Our target is the bacterial 50S ribosomal protein L29: MTERKIIYEENPEDVETLEDLAAKFEAKIEILLQQIQRAPTVKLKDEAIQQISRLRKKLRERLKQFGN

Our starting design is an antibody Fv: VH: EVQLVESGGGLVQPKGSLKLSCAASGFTFSSFSMNWVRQAPGKGLEWVARIESKSRNYATYYADSVKDRFTISRDDSQSMLYLQMNNLKTEDTAMYYCVREKEKKGPYEYGFVFEYWGQGTLVTVSA VL: DIQMTQSTSSLSASLGDRVTISCRASQDIADELNWYQQKPDGTVKVLIYYTDQLQSGVPSRFSGSGSGTDYSLTISNLEQEDIATYFCQQSFSLFITFGGGTKLEIK

Modelled complex:
Amino acid sequence: MTERKIIYEENPEDVETLEDLAAKFEAKIEILLQQIQRAPTVKLKDEAIQQISRLRKKLRERLKQFGN
Amino acid sequence: EVQLVESGGGLVQPKGSLKLSCAASGFTFSSFSMNWVRQAPGKGLEWVARIESKSRNYATYYADSVKDRFTISRDDSQSMLYLQMNNLKTEDTAMYYCVREKEKKGPYEYGFVFEYWGQGTLVTVSA
Amino acid sequence: DIQMTQSTSSLSASLGDRVTISCRASQDIADELNWYQQKPDGTVKVLIYYTDQLQSGVPSRFSGSGSGTDYSLTISNLEQEDIATYFCQQSFSLFITFGGGTKLEIK
């Protein structure tokens, strides 16, 4: 994973671009998709799928806070 | 137009076996995960089994109530979904629906939306 | 397993009314909640998915809301064709479960 540089705007210490936010969530989801593929049991696969749903909800909430 | 037509229901005695079929048309069958959902007379909906698409290696999942007794399978070349039901019990009496999931837009979308439903085939398990 | 509870099993309302049907999950399901309509003839269709997303072809008088464990389906301006049983379903887990259903009648 290559770390993305925070883009400077009016409040650079607190600000993420929508692009930066999406990239962070996509990276976490990709890890979970690999866990699903490697899961030794259906229960572990199910747990990783549930975590993807939790991340989707967090992303939606963060996008609302961007006010767009 | 998407069509799902179930067949193979009927009257069977406890501990008997029955195989249900679902003929699909109007879409690329191999691209979709498929399900069986049942409804006992006067009761609610109960998910029974799921088989994933070809791209997901046809993985199968079962409700605890039917695990080790029922087998879901598919034949993509004939656009057919099947449910082999063994060791049937009176509580398996229900209308059985063939169900297609909504198309997923990406690999991280795991929501299971039951978009198209057949009209059902009735299974009655009675002594 | 995640239990889905529709505490109201039967509901009567008048044409033109606004009706709200409730669904509770036994745990947080992260908005992975769908609504289905079953007509008296047994035909089933999806109305709402992912809590508040309206399925194509479904009238806009249907809407969904909720979060966490508590979810609702609202039908505004009730019409005769809305006589049906309504089921919620969680899609948070591979082990899918439905609510018990709410039968809606027009008086």

Every structure and every change in binding here comes from computation, not experiment. H: and L: mark the antibody's heavy and light chains, each numbered sequentially; residues without a prefix belong to the target.

The Fv sits against a helical surface, mostly through its light chain. In CDR-L3, L:Phe92 lies on Gln50, Ser53 and Arg54, while L:Ser93, L:Leu94 and L:Phe95 gather around Asp46. The acidic L:Asp31, L:Glu32 and L:Asp52 pair with a basic patch of Arg56, Lys57 and Arg60. H:Tyr61 meets Val42 and Lys45, and H:Tyr108 touches Ile29.

In the model, does H:Tyr110→Ile/L:Phe92→Ser tighten or loosen the complex? Neither; it is about unchanged. In CDR-H3, isoleucine finds Ile49 and Ile52, where tyrosine had no steady contact. The small serine, however, only grazes the surface that phenylalanine covered. A gain may be cancelling a loss, and we keep the start as our working design.

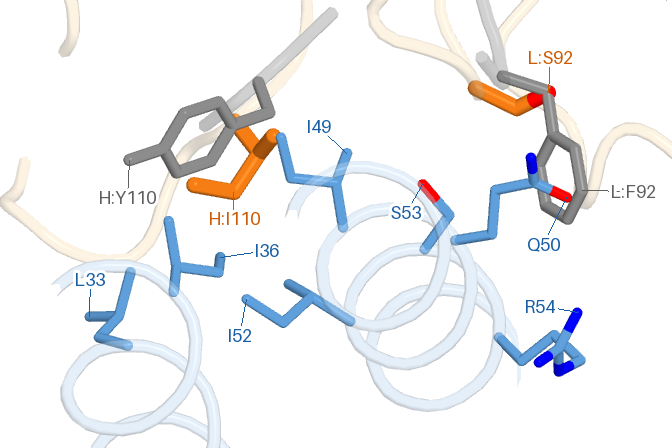
H:Tyr110→Ile/L:Phe92→Ser near Ile49, Gln50, Ile52 and Ser53, with old side chains gray, new ones orange and target residues blue. Throughout, dashed lines are the polar contacts of just the one model drawn; a bond that most other predictions lack is treated as absent in the text.

In what direction, if any, would H:Pro107→Trp move predicted binding? Upward. This CDR-H3 proline hardly reached Leu33, whereas tryptophan spreads across Ala22, Glu26, Ile29 and Leu59. Its broad ring probably helps by burying a largely hydrophobic patch. The mutation joins the working design.

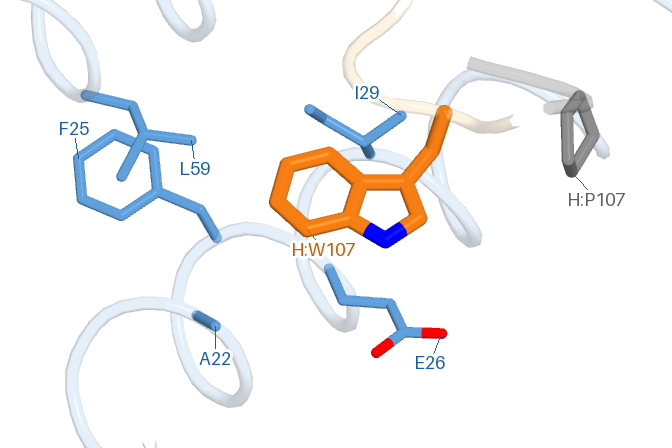
H:Pro107→Trp near Ala22, Glu26, Ile29 and Leu59, with the old binder laid onto the new pose.

Does the L:Tyr50→Lys variant gain or lose predicted affinity? Neither, to speak of. The CDR-L2 tyrosine rested on Arg60 and made a backbone hydrogen bond to it. Lysine gives up both and brings positive charge near Arg56. L:Ser67 gains a hydrogen bond to Lys57, but the contacts do not really explain why so little changes. Tyrosine stays.

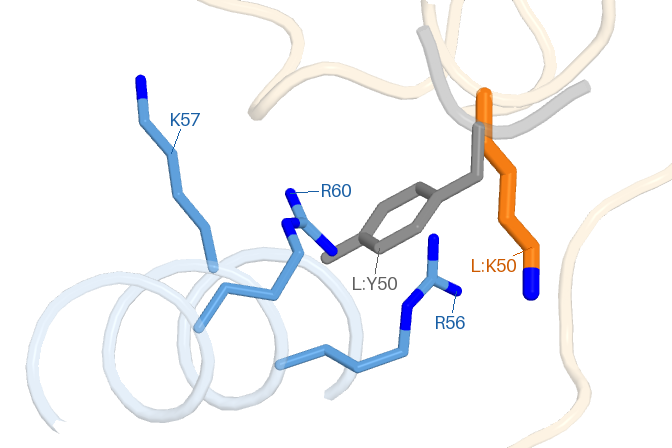
L:Tyr50→Lys beside Arg56, Lys57 and Arg60.

How would you characterise the computed outcome of L:Leu94→Phe? Impaired binding. Phenylalanine touches the same Lys45, Asp46 and Ile49 and retains the backbone hydrogen bond to Asp46, though H:Trp107 leaves Ala22. Such similar contacts offer little explanation; perhaps the ring fits less comfortably. We keep leucine.

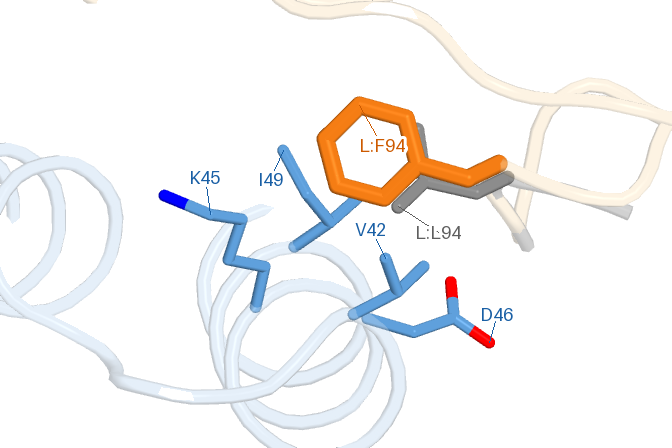
L:Leu94→Phe among Val42, Lys45, Asp46 and Ile49.

If the binder carried L:Ser93→Tyr, would its predicted binding get stronger? No, it would weaken sharply. Serine's hydrogen bond to Asp46 disappears, and tyrosine leans on Gln50 instead. H:Tyr61 also loses Val42. A short side chain apparently places its hydroxyl where the carboxylate can use it, so serine remains.

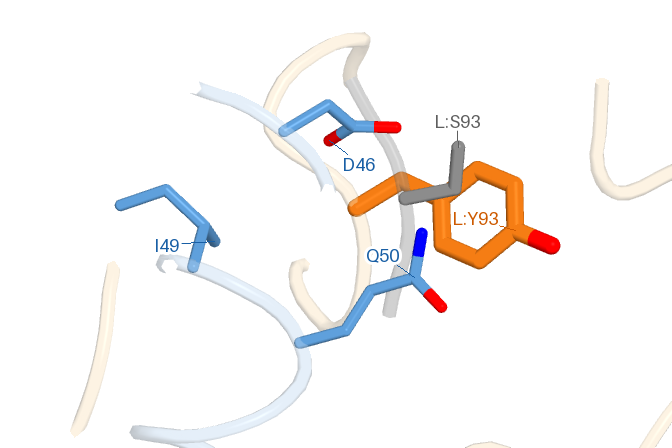
L:Ser93→Tyr near Asp46, Ile49 and Gln50.

Does L:Ala30→Ser tighten or loosen the modelled complex? It loosens it. In CDR-L1, alanine nestles against Ser53, Arg54 and Lys57. Serine loses Arg54, and L:Tyr50 loses its backbone hydrogen bond to Arg60. The added hydroxyl finds no bonding partner on the target to make up for this, and we retain alanine.

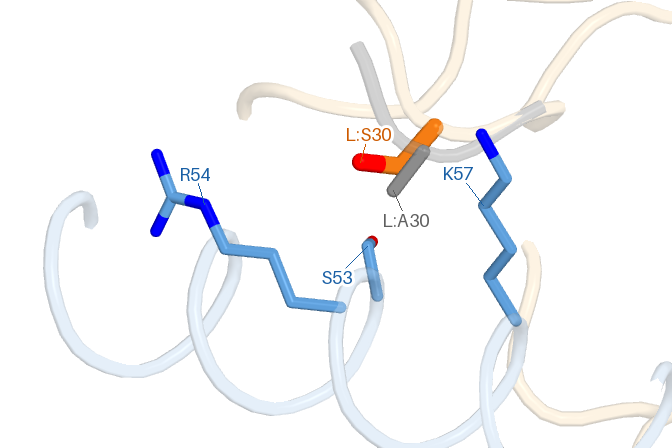
L:Ala30→Ser against Ser53, Arg54 and Lys57.

Which way, if at all, would L:Phe92→Trp shift expected binding? Downward. Tryptophan covers the same Gln50, Ser53 and Arg54, but L:Ala30 slips off Ser53 and L:Phe95 off Asp46. The larger ring may be displacing its neighbours, and it is not carried forward.

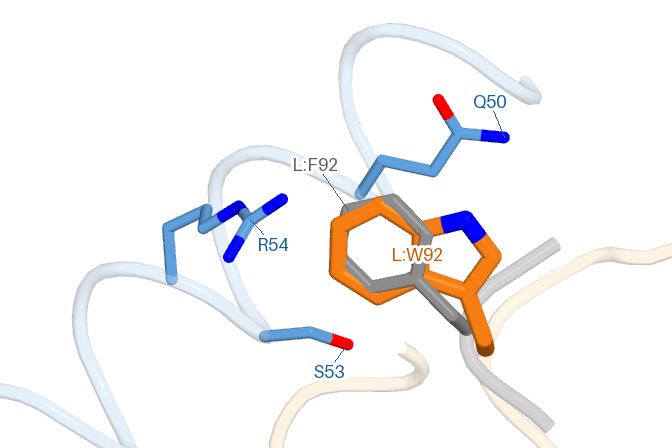
L:Phe92→Trp over Gln50, Ser53 and Arg54.

Is the L:Tyr50→Pro/L:Phe92→Tyr variant predicted to gain or lose affinity? It gains affinity. Proline still touches Arg60, though without the backbone hydrogen bond. The new tyrosine preserves phenylalanine's packing and adds a hydrogen bond to Arg54 and a backbone one to Ser53. Meanwhile H:Trp107 shifts toward Leu33, and H:Tyr108 takes over Leu59. The added bonds are a plausible cause, but we cannot divide the credit. Both mutations enter the working design.

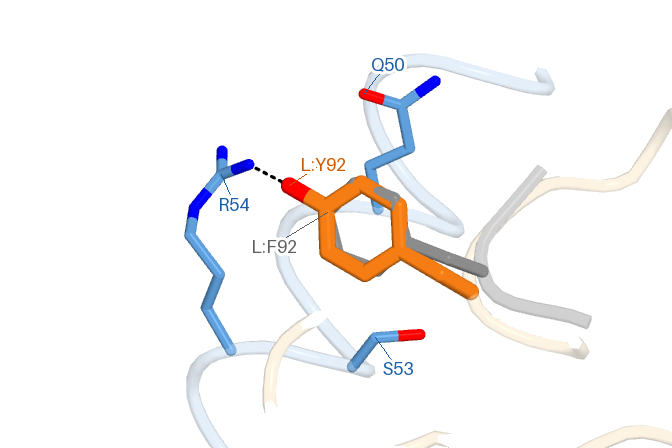
L:Phe92→Tyr with Gln50, Ser53 and Arg54.

What outcome does the model give for L:Leu94→Pro? Severely impaired binding. Leucine's packing on Lys45 and Asp46 goes, along with its backbone hydrogen bond. The pose shifts, leaving proline against Leu33, Ile36 and Ile49, and H:Tyr61 off Val42 and Lys45. Proline has no amide hydrogen and constrains the backbone, either of which could unseat this loop. Leucine stays.

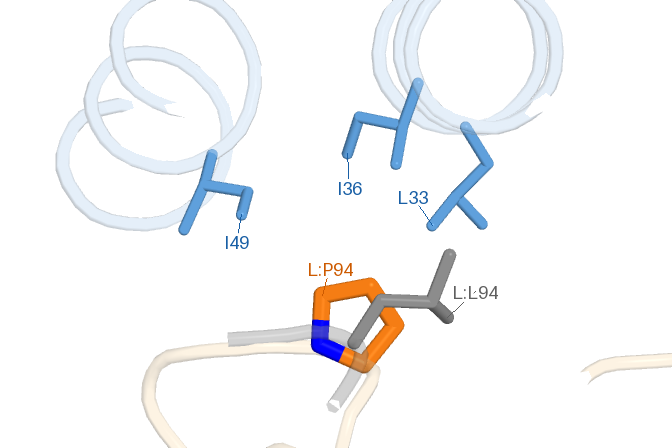
L:Leu94→Pro near Leu33, Ile36 and Ile49, with the old binder laid onto the new pose.

Would H:Trp107→Lys/H:Glu109→Asp strengthen computed binding? No, it would weaken it. By now tryptophan lies on Ile29, Leu33, Ile49 and Ile52, with a backbone hydrogen bond to Arg56. Lysine trades all that for a salt bridge to Glu30. At H:109, either acid merely brushes Arg56. The lost hydrophobic burial is the likelier cause, although the mutations come together. We take neither.

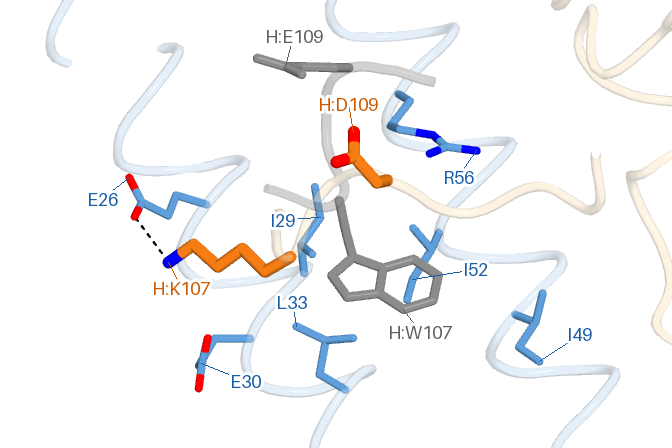
H:Trp107→Lys/H:Glu109→Asp near Ile29, Glu30, Leu33, Ile49, Ile52 and Arg56.

In the model, does L:Asp31→Glu/L:Tyr92→Leu make the complex tighter or looser? Looser. Glutamate still touches Lys57 but lacks aspartate's salt bridge to it, and either acid sits near the like-charged Glu61. Leucine holds only Gln50, giving up tyrosine's packing and hydrogen bonds at Ser53 and Arg54. Either loss could matter, and the working design stands.

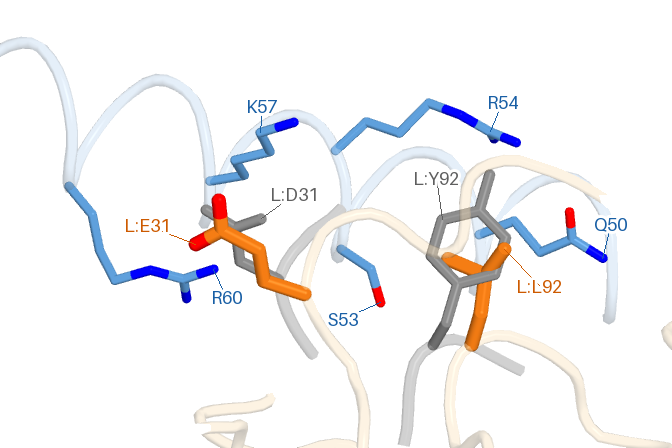
L:Asp31→Glu/L:Tyr92→Leu near Gln50, Ser53, Arg54, Lys57 and Arg60.

Where would H:Glu109→Tyr/L:Tyr92→Trp send predicted binding? Steeply downward. Unlike the glutamate, H:Tyr109 packs against Leu33, Ile52 and Arg56, but H:Trp107 loses Ile29 and Leu33, so the two rings may be competing. L:Trp92 keeps tyrosine's packing without its hydrogen bonds. This design cannot separate the effects, and we set both mutations aside.

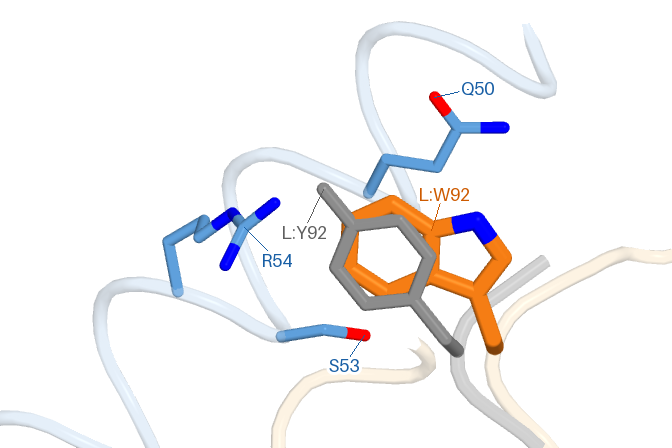
L:Tyr92→Trp against Gln50, Ser53 and Arg54.

On the present working design, does L:Ala30→Ser gain or lose computed affinity? Neither; it is about the same. Both residues touch Arg54 and Lys57, though serine lacks alanine's backbone hydrogen bond to Arg60, and L:Asp31 loses its salt bridge. The same mutation cost something earlier, so its effect seems to depend on the surroundings. In neither setting does the hydroxyl help, and alanine remains.

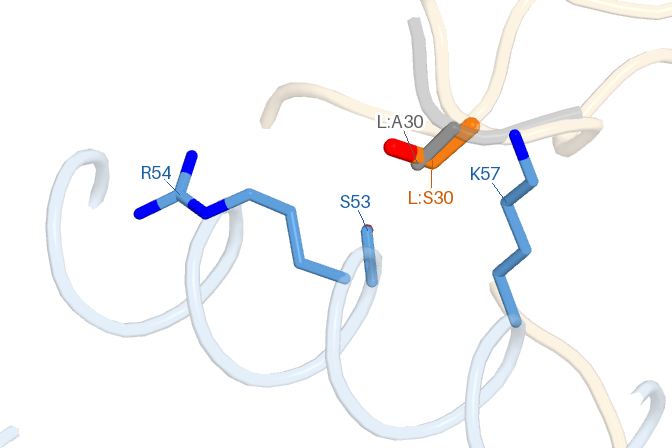
L:Ala30→Ser beside Ser53, Arg54 and Lys57.

How would you describe the predicted outcome of L:Tyr92→Trp alone? Greatly impaired binding. The packing on Gln50, Ser53 and Arg54 survives, but both hydrogen bonds vanish, and H:Trp107 loses Leu33 and its backbone bond to Arg56. Tryptophan also fell short of phenylalanine here, so its shape probably matters as well as the missing hydroxyl. We keep tyrosine.

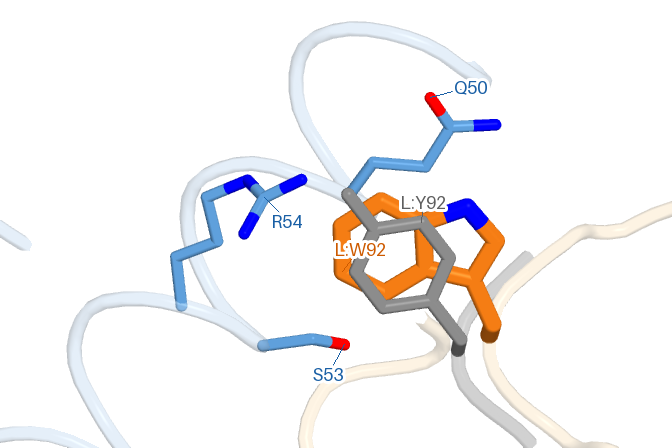
L:Tyr92→Trp over Gln50, Ser53 and Arg54.

With H:Gly106→Arg, would the binder be expected to hold on more strongly? Yes, it would. Glycine had no steady contact, and arginine only skims Glu26, forming no salt bridge. Its neighbours do more: H:Trp107 and H:Tyr108 each gain a backbone hydrogen bond to Glu26, and H:Tyr108 reaches Ala22. Replacing flexible glycine may settle the loop, perhaps aided by attraction between the opposite charges. We carry it forward.

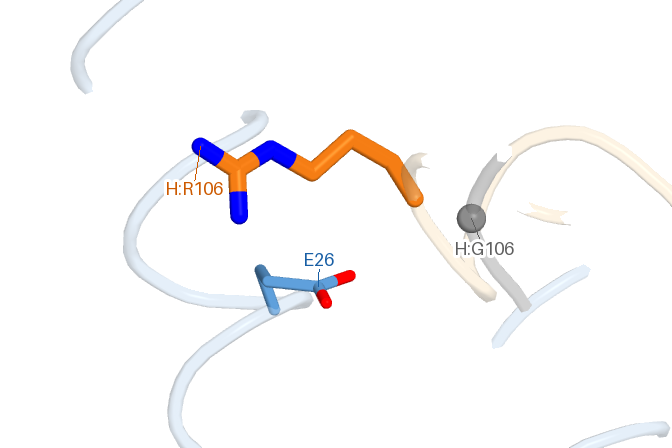
H:Gly106→Arg beside Glu26.

The best design overall thus carries H:Gly106→Arg/H:Pro107→Trp/L:Tyr50→Pro/L:Phe92→Tyr. It is predicted to bind far better than the start, with a confidently modelled interface.

Its sequence is: VH: EVQLVESGGGLVQPKGSLKLSCAASGFTFSSFSMNWVRQAPGKGLEWVARIESKSRNYATYYADSVKDRFTISRDDSQSMLYLQMNNLKTEDTAMYYCVREKEKKRWYEYGFVFEYWGQGTLVTVSA VL: DIQMTQSTSSLSASLGDRVTISCRASQDIADELNWYQQKPDGTVKVLIYPTDQLQSGVPSRFSGSGSGTDYSLTISNLEQEDIATYFCQQSYSLFITFGGGTKLEIK

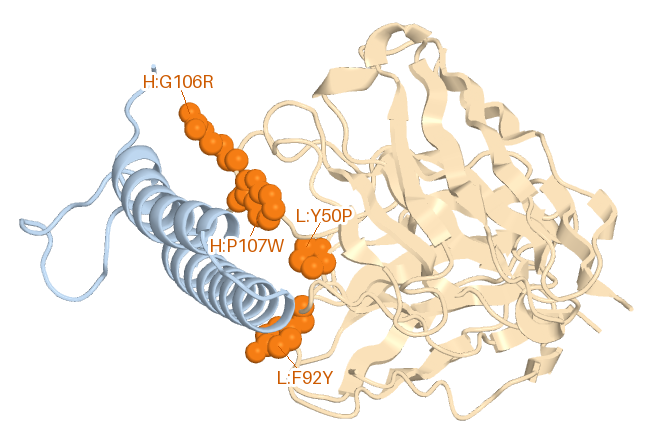
The whole final complex, with the target pale blue, the binder pale orange and side chains that differ from the start as orange spheres.

So what does this target want? The predictions favor a large aromatic at H:107 to cover Ile29, Leu33 and Ile52, with arginine rather than glycine before it and H:Tyr108 engaging Glu26. In CDR-L3, they favor tyrosine at L:92, bonding to Ser53 and Arg54, a small hydrogen-bond donor at L:93 for Asp46, and leucine at L:94. H:Tyr61 and L:Phe95 hold the Val42 end. Facing the basic patch, the best model retains L:Ala30, L:Asp31 and L:Glu32, the last paired with Arg56, while L:50 appears more tolerant.

The predictions argue against tryptophan at L:92, tyrosine at L:93, and phenylalanine or especially proline at L:94. Less directly, they discourage trading the hydrophobic cover at H:107 for a charge. Extra bulk pays in these models when it covers open hydrophobic surface, and tends to cost where CDR-L3 already fits.